A binder at this site on a bacterial BlaI family transcriptional regulator has a mixed surface to satisfy. Glutamates, lysines and arginines stand close together on helices and loops, with small glycines and alanines between them, so covering the flat patches risks burying a charge without a partner. The binder here is a 121-residue nanobody. All structures and outcomes are computed rather than measured, with each effect coming from a comparison of predicted interfaces.

Target sequence: MAKSKLLPLAEGQLEIMEIVWKGGEVTVGEVWKALSARRRVARNTVQTTLQRLKEQGWLHSRTDSHAHRYRAAVPREATVRNMLRRLVDVVFSGSTEGLLAALLDRRTVSPEEAARIRTLIDRAERKRP

Starting nanobody: DVQLQESGGGSVQAGGSLTLSCTASGLIFGIHVMGWYRQAPGKERELIATIFPKDYTDYKDSVQGRFIITRDNTGDNTKSTVTLQMNRLKPEDTAVYYCNTFNRNTDKDTWGQGTRVTVSS

Predicted starting complex, target first:
Amino acid sequence: MAKSKLLPLAEGQLEIMEIVWKGGEVTVGEVWKALSARRRVARNTVQTTLQRLKEQGWLHSRTDSHAHRYRAAVPREATVRNMLRRLVDVVFSGSTEGLLAALLDRRTVSPEEAARIRTLIDRAERKRP
Amino acid sequence: DVQLQESGGGSVQAGGSLTLSCTASGLIFGIHVMGWYRQAPGKERELIATIFPKDYTDYKDSVQGRFIITRDNTGDNTKSTVTLQMNRLKPEDTAVYYCNTFNRNTDKDTWGQGTRVTVSS
Repeated sequence: MAKSKLLPLAEGQLEIMEIVWKGGEVTVGEVWKALSARRRVARNTVQTTLQRLKEQGWLHSRTDSHAHRYRAAVPREATVRNMLRRLVDVVFSGSTEGLLAALLDRRTVSPEEAARIRTLIDRAERKRP
Repeated sequence: DVQLQESGGGSVQAGGSLTLSCTASGLIFGIHVMGWYRQAPGKERELIATIFPKDYTDYKDSVQGRFIITRDNTGDNTKSTVTLQMNRLKPEDTAVYYCNTFNRNTDKDTWGQGTRVTVSS
């Protein structure tokens, strides 16, 4: 599978991918059940979206006597990393500091969260030559 | 044909904890998603916690970090038990709590009878 050629996920598609990543291998009905708890959505819309995600290379499917079952073709962590890298490159002109400033602009960060974030920054700094 | 047995409800002071339990029995083949819903007076039933295949969990924002859903799938394939550990309870958590199962092969829900949780300030 040529995962590096994937098109960016729309917000609604990402929501569905989150459900699939969490569930491992899921049916149309299971995805629809999860989404319906949060917003109104037709089952056929979910089915069509899952088929499109498969055609685009985001999902694999298999069919048994009961239902189509979908699983992710691309890991969640790699997807999130690539989305963030693209956002930094395109919107923030390659500036990681710019992204962080935007994220923190209107947020209060608890002391516990701040400590965890500092640890991540320290880790990233140690990877430098 | 699936039967659900719920237990664990009751009254507790704000800040307290309760554990709800739900055991699914009968024809439970095909049940891989189980969850807890609640219905507060005058409001619609809402999903608050779900457990997926591979025991991956999802929570409504209002209970994230306070409620923990777990499932016992050990040994006995004739029953499946899910629990909801509810910590640091608030008066806003007062509701009837319903266990739900969803069968991936039939797209049918099965609902428990509901168990009342009352949290007083």

Numbering runs sequentially along each chain, with no antibody scheme. Swapped residues always belong to the binder, and each variant is built on and compared with the best so far, the working design.

We begin with asparagine in place of Phe52, tyrosine in place of Asn100, aspartate in place of Phe102 and glutamate in place of Asp107. On the target, Phe52 rests on Ala34, Asn100 hydrogen-bonds to Lys33, Phe102 covers Gly29, Glu30 and Lys33, and Asp107 pairs with Arg43. The predicted complex is far looser than the starting one. No reliable pose emerges, so there are no new contacts to read, but losing both aromatic rings is a plausible cost.

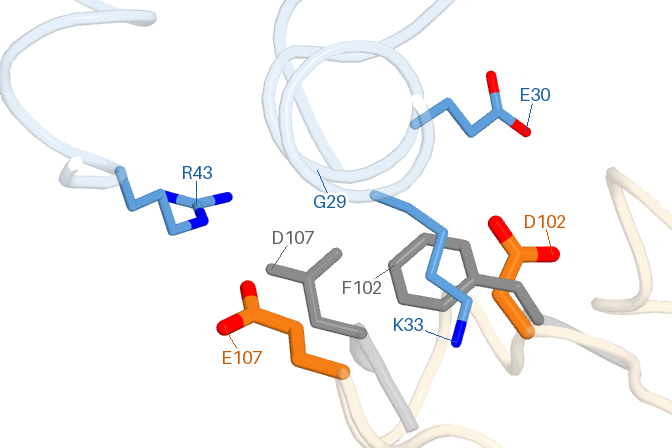
Aspartate at 102 and glutamate at 107, overlaid on the earlier pose near target Gly29, Glu30, Lys33 and Arg43, with old side chains gray, new ones orange and target residues blue. The close-ups each come from a single predicted structure, whose polar contacts are dashed; the discussion ignores those that don't recur across predictions.

Next come glutamate in place of Asp58 in CDR2 and glycine in place of Asp109 in CDR3. These aspartates form salt bridges with target Arg38 and Lys33, respectively. Predicted affinity decreases sharply, and the binder finds no settled placement. Glutamate keeps its charge whereas glycine leaves Lys33 short of a partner, which makes glycine my first suspect, though neither is tested alone.

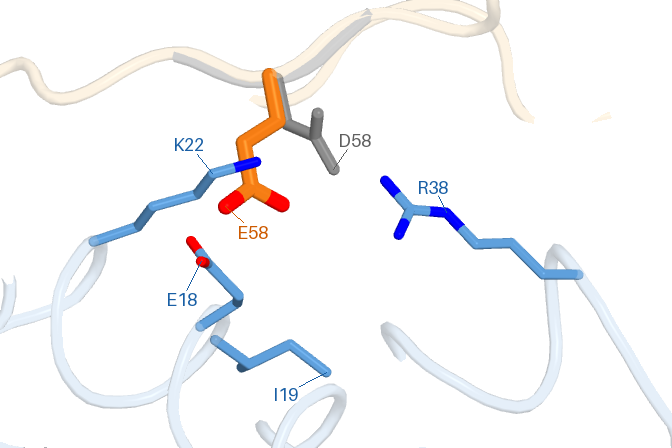
Glutamate at 58, overlaid on the earlier pose near target Lys22 and Arg38.

Another variant has arginine in place of Phe52, leucine in place of Phe102, glycine in place of Asn105 and glutamate in place of Asp107. The originals touch target Ala34, the Gly29 patch, His66 and Arg43, in that order. Its expected affinity trails far behind the working design's, with no dependable pose. Neither arginine nor branched leucine may lie against the helix as a phenyl ring does.

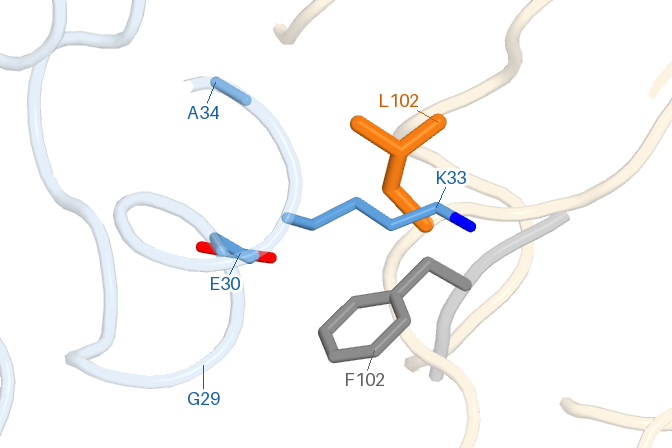
Leucine at 102, overlaid on the earlier pose near target Gly29, Glu30, Lys33 and Ala34.

Now take threonine in place of Phe52, histidine in place of Lys54, phenylalanine in place of Asn105 and tyrosine in place of Asp107. Lys54 only grazes target Gly24, while the others meet Ala34, His66 and Arg43. This variant is predicted to lose much of its affinity. Its placement is uncertain, but the added CDR3 rings apparently cannot make up for a smaller residue at 52 and the missing charge at 107.

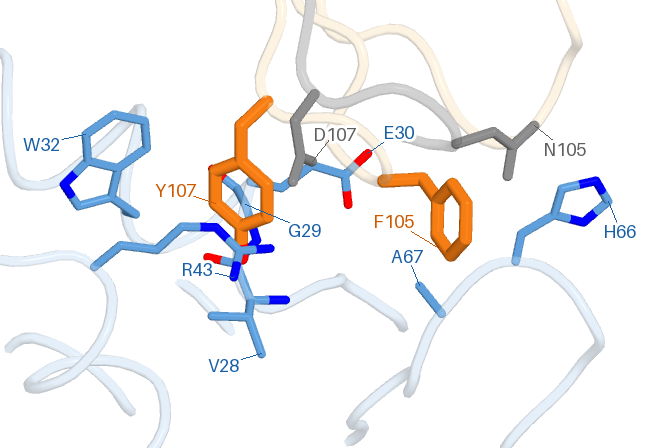
Phenylalanine at 105 and tyrosine at 107, overlaid on the earlier pose near target Trp32, Arg43 and His66.

Within CDR2, we try leucine in place of Pro53, which brushes target Lys22 and Gly23, and asparagine in place of Asp58, the partner of target Arg38. The complex is expected to form far less readily. With no trustworthy pose, I can only suggest that neutralizing the aspartate gives up a salt bridge without a compensating contact.

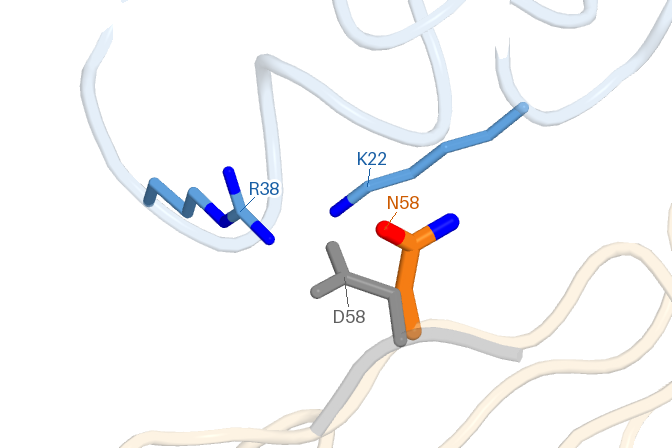
Asparagine at 58, overlaid on the earlier pose near target Lys22 and Arg38.

In CDR3, tyrosine goes in place of Asn100 and alanine in place of Asp107, residues that engage target Lys33 and Arg43. The modelled complex is much looser and has no well-defined arrangement. Alanine cannot pair with arginine, and tyrosine may be too long to take over asparagine's hydrogen bond.

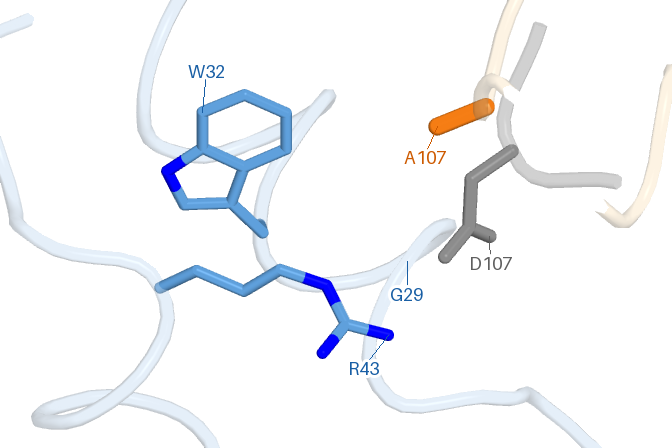
Alanine at 107, with target Gly29, Trp32 and Arg43.

The following variant carries histidine in place of Phe52, lysine in place of Asp58, glutamine in place of Phe102 and threonine in place of Asn105. The old side chains meet target Ala34, Arg38, the Gly29 patch and His66. Computed affinity falls steeply, and no convincing pose remains. Lysine would face Arg38 with a like charge, one possible penalty among several.

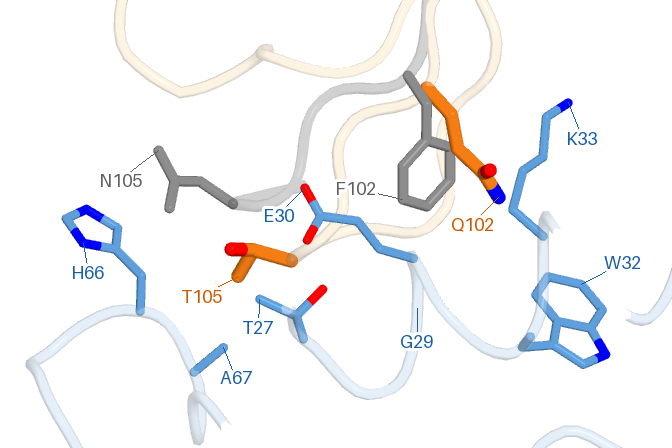
Glutamine at 102 and threonine at 105, overlaid on the earlier pose near target Gly29, Glu30, Lys33 and His66.

Consider aspartate in place of Phe52, which sits on target Ala34, with tyrosine in place of Asn105, which sits against target His66. The predicted affinity is far below the working design's. The binder cannot be placed reliably; perhaps a carboxylate pays too much to shed water against an alanine methyl group.

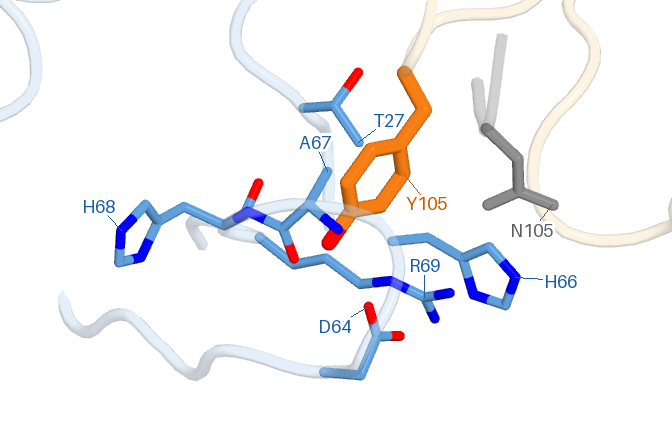
Tyrosine at 105, overlaid on the earlier pose near target Thr27, His66 and Arg69.

Two earlier swaps return by themselves: tyrosine in place of Asn100 and aspartate in place of Phe102. Both original residues touch target Lys33, and the ring also covers Gly29 and Glu30. The variant suffers a large predicted loss of affinity, again without a credible pose. This pair therefore does the damage even with 52 and 107 intact, possibly because the new aspartate would sit beside the negative Glu30.

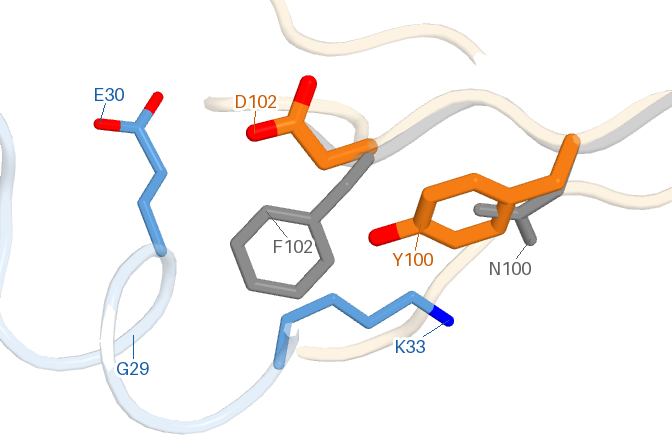
Aspartate at 102 and tyrosine at 100, overlaid on the earlier pose near target Gly29, Glu30 and Lys33.

Back in CDR2, we put glutamine in place of Asp58 and leucine in place of Tyr59. The aspartate pairs with target Arg38, and the tyrosine has no steady contact. This complex is expected to form more readily, and the variant becomes the working design.

Gln58 gives up the salt bridge, but packs against target Ala34 and hydrogen-bonds to its backbone. Leu59 makes no lasting contact. Glutamine is longer than asparagine and, unlike glutamate, can donate a hydrogen bond, which may explain the fit, although an indirect contribution from leucine remains possible.

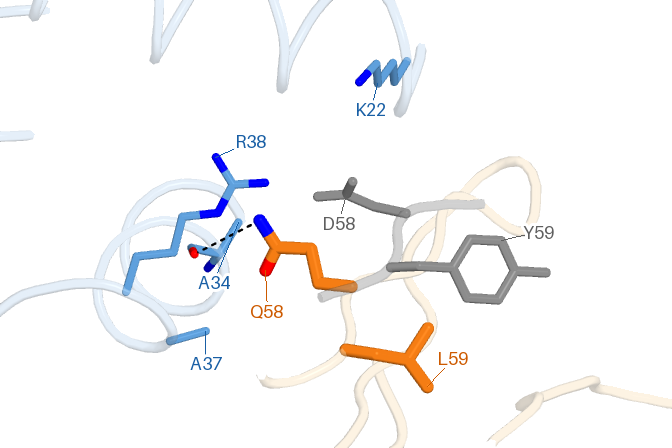
Glutamine at 58 and leucine at 59, with target Lys22, Ala34, Ala37 and Arg38.

On that background come leucine in place of Phe52, histidine in place of Asn100, methionine in place of Phe102 and serine in place of Arg104. The first three all touch target Lys33, Asn100 only lightly. Arg104 pairs with target Glu30, packs against Thr27 and hydrogen-bonds to the Glu25 backbone, despite the nearby positive Arg69. The predicted complex is far weaker, with no secure pose. Serine lacks arginine's reach and charge, and the flexible hydrophobic residues may be poor substitutes for rings.

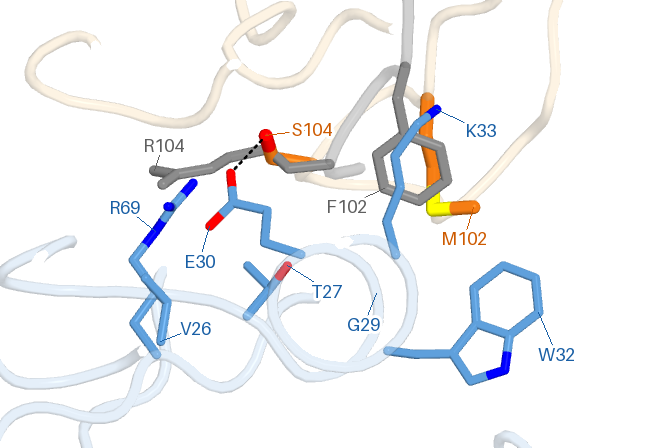
Serine at 104 and methionine at 102, with target Thr27, Gly29, Glu30, Lys33 and Arg69.

Then we have arginine in place of Val33, glutamate in place of Phe52, leucine in place of Lys54 and tyrosine in place of Asn105. On the target, Val33 packs against Glu30, Phe52 against Lys33 and Ala34, and Lys54 against Gly23, while Asn105 skims His66. Expected affinity drops a long way, and the placement is unresolved. The new charges look complementary to Glu30 and Lys33, but may not fit where nonpolar side chains packed.

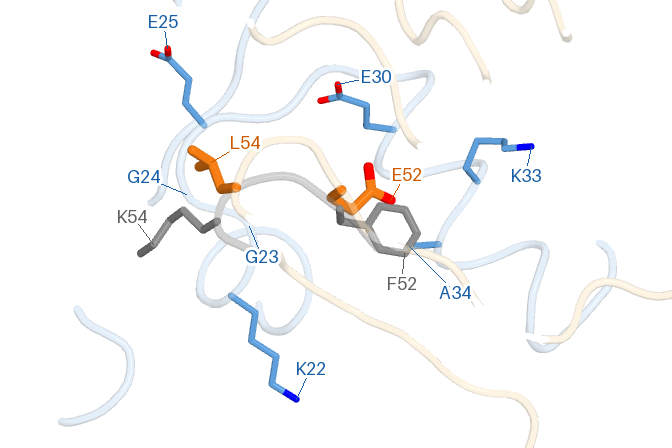
Leucine at 54 and glutamate at 52, overlaid on the earlier pose near target Gly23, Glu30, Lys33 and Ala34.

Next is leucine in place of Pro53, now resting on target Val26, with histidine in place of Phe102, over target Gly29, Glu30 and Lys33. The predicted affinity exceeds the working design's, so both swaps are carried forward.

The pose shifts. Leu53 packs against target Lys22, and His102 covers the same patch as the phenylalanine did. Binder Val33 and Thr50 gain packing on target Lys33, and Leu47 on target Ser36. In exchange, Phe52 leaves Lys33, Lys54 leaves Gly23, and Gln58 loses its backbone hydrogen bond. Histidine keeps a flat ring while adding polarity, which plausibly suits this charged patch. Leucine at 53 also appeared in a losing variant, so its value may depend on its companions.

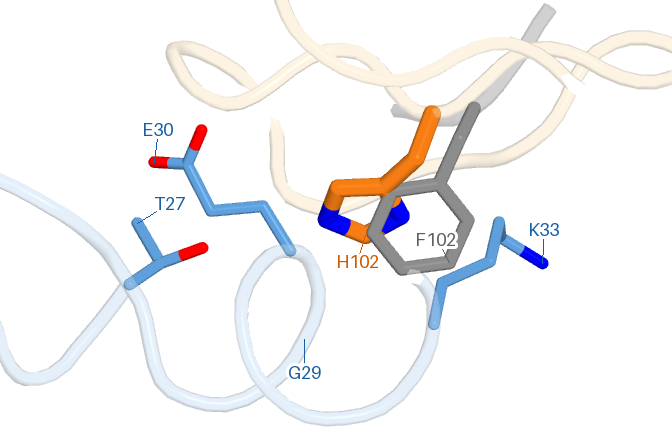
Histidine at 102, with target Thr27, Gly29, Glu30 and Lys33.

We now try arginine in place of His32 in CDR1 and tyrosine in place of Leu59, restoring the starting residue there. The histidine hydrogen-bonds to target Glu30, and the leucine just brushes target Ala37 and Arg38. The variant is predicted to lose affinity heavily and has no reliable pose. Arginine ought to complement Glu30, so the contacts do not explain this.

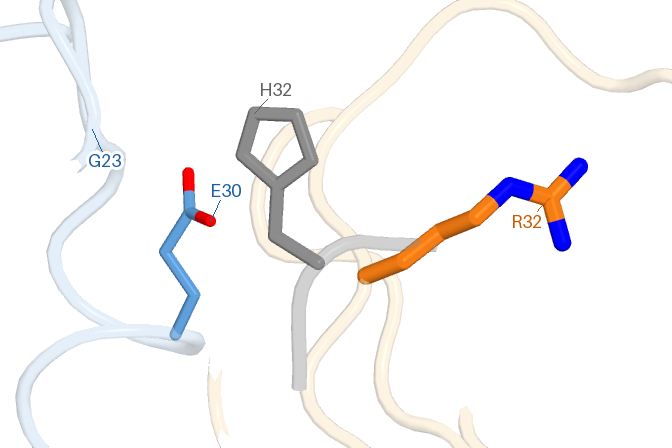
Arginine at 32, overlaid on the earlier pose near target Gly23 and Glu30.

Another set puts alanine in place of Leu59, aspartate in place of Asn100, leucine in place of Asn105 and glutamate in place of Asp107. Leu59 is marginal, Asn100 hydrogen-bonds to target Lys33, the Asn105 backbone bonds to target Arg69, and Asp107 pairs with target Arg43 and touches Ala67. The complex is expected to form much less readily, and its geometry is undetermined. The acids nominally suit Lys33 and Arg43, so exact side-chain length or CDR3 shape may matter as much as charge.

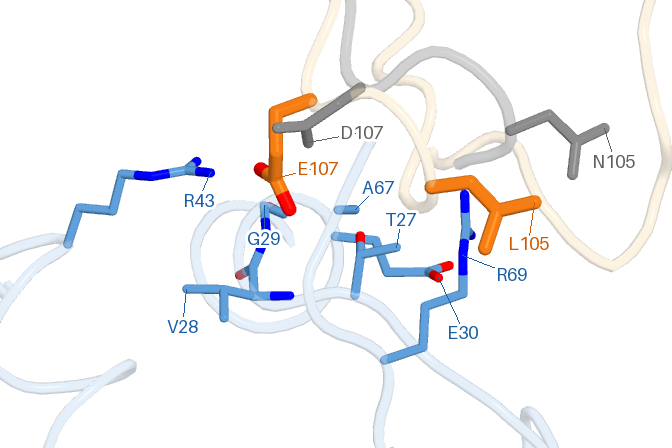
Glutamate at 107 and leucine at 105, overlaid on the earlier pose near target Arg43, Ala67 and Arg69.

Arginine in place of His32 and tyrosine in place of Leu59 return, joined by valine in place of Ile28 and serine in place of Phe29. His32 bonds to target Glu30, Leu59 lies lightly by target Ala37 and Arg38, and the other two have no steady contact. The predicted complex is tighter, and all four swaps enter the working design.

Arg32 forms a salt bridge with target Glu30, packs on Gly23 and hydrogen-bonds to the backbones of Gly23 and Glu25. Tyr59 stays marginal, His102 loses its packing on target Lys33, and Asn105 loses its bond to Arg69. Val28 and Ser29 still make no steady contact, yet they alone separate this variant from the earlier Arg32 one. My inference is that one or both smaller residues let CDR1 adopt a shape that delivers the arginine.

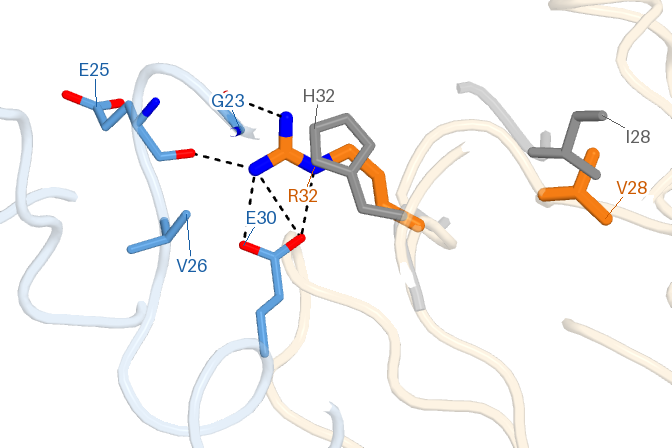
Arginine at 32 and valine at 28, with target Gly23, Glu25, Val26 and Glu30.

We then put lysine in place of Thr50 and lysine in place of Arg104. Thr50 packs on target Lys33. Arg104 pairs with target Glu30 and hydrogen-bonds to the Glu25 backbone, while its own backbone bonds to target Arg69. Computed affinity decreases greatly, leaving no dependable pose. Lysine at 50 would crowd a like charge, and lysine at 104 lacks arginine's broad hydrogen-bonding group; either could be responsible.

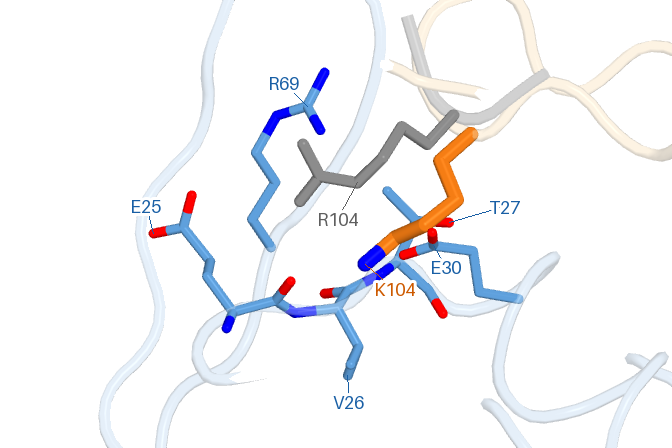
Lysine at 104, overlaid on the earlier pose near target Glu25, Glu30 and Arg69.

The best design overall therefore differs from the start by Val28, Ser29, Arg32, Leu53, Gln58 and His102. Its predicted binding is far stronger than the starting nanobody's, and its interface is modelled with confidence.

Final sequence: DVQLQESGGGSVQAGGSLTLSCTASGLVSGIRVMGWYRQAPGKERELIATIFLKDYTQYKDSVQGRFIITRDNTGDNTKSTVTLQMNRLKPEDTAVYYCNTHNRNTDKDTWGQGTRVTVSS

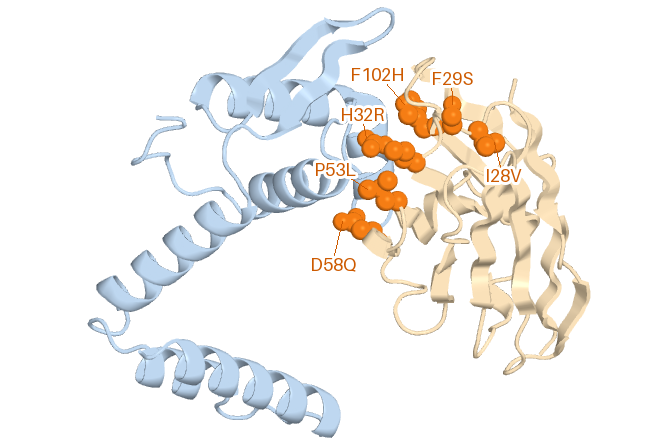
The whole final complex, with the target pale blue, the binder pale orange and the side chains that differ from the start as orange spheres.

The predictions favor a binder organized around target Glu30 and Lys33. Glu30 takes arginines from binder positions 32 and 104, both of which also reach the backbone of the neighboring loop, with Arg32 favored only alongside the smaller residues at 28 and 29. Lys33 takes hydrogen bonds from Tyr37 and Asn100, a salt bridge from Asp109, and compact packing from Val33 and Thr50.

Flat rings are favored over the helices: histidine or phenylalanine at 102 on target Gly29 and Glu30, and phenylalanine at 52, which ends up against target Ile19, Lys22, Gly23, Glu30 and Ala34. Leu53 and Tyr56 pack on target Lys22, and Gln58 now hydrogen-bonds to target Glu15 and rests on Leu35. Around the edge, binder Glu44, Asp55 and Asp107 answer the target's Arg40, Lys22 and Arg43.

The models argue against replacing Phe52, losing the ring at 102, disturbing Asn100, Arg104, Asp107 or Asp109, and putting like charges face to face. Because every swap came with others, these cautions apply most firmly to the combinations tried, and even a swap that preserves charge should not be assumed safe.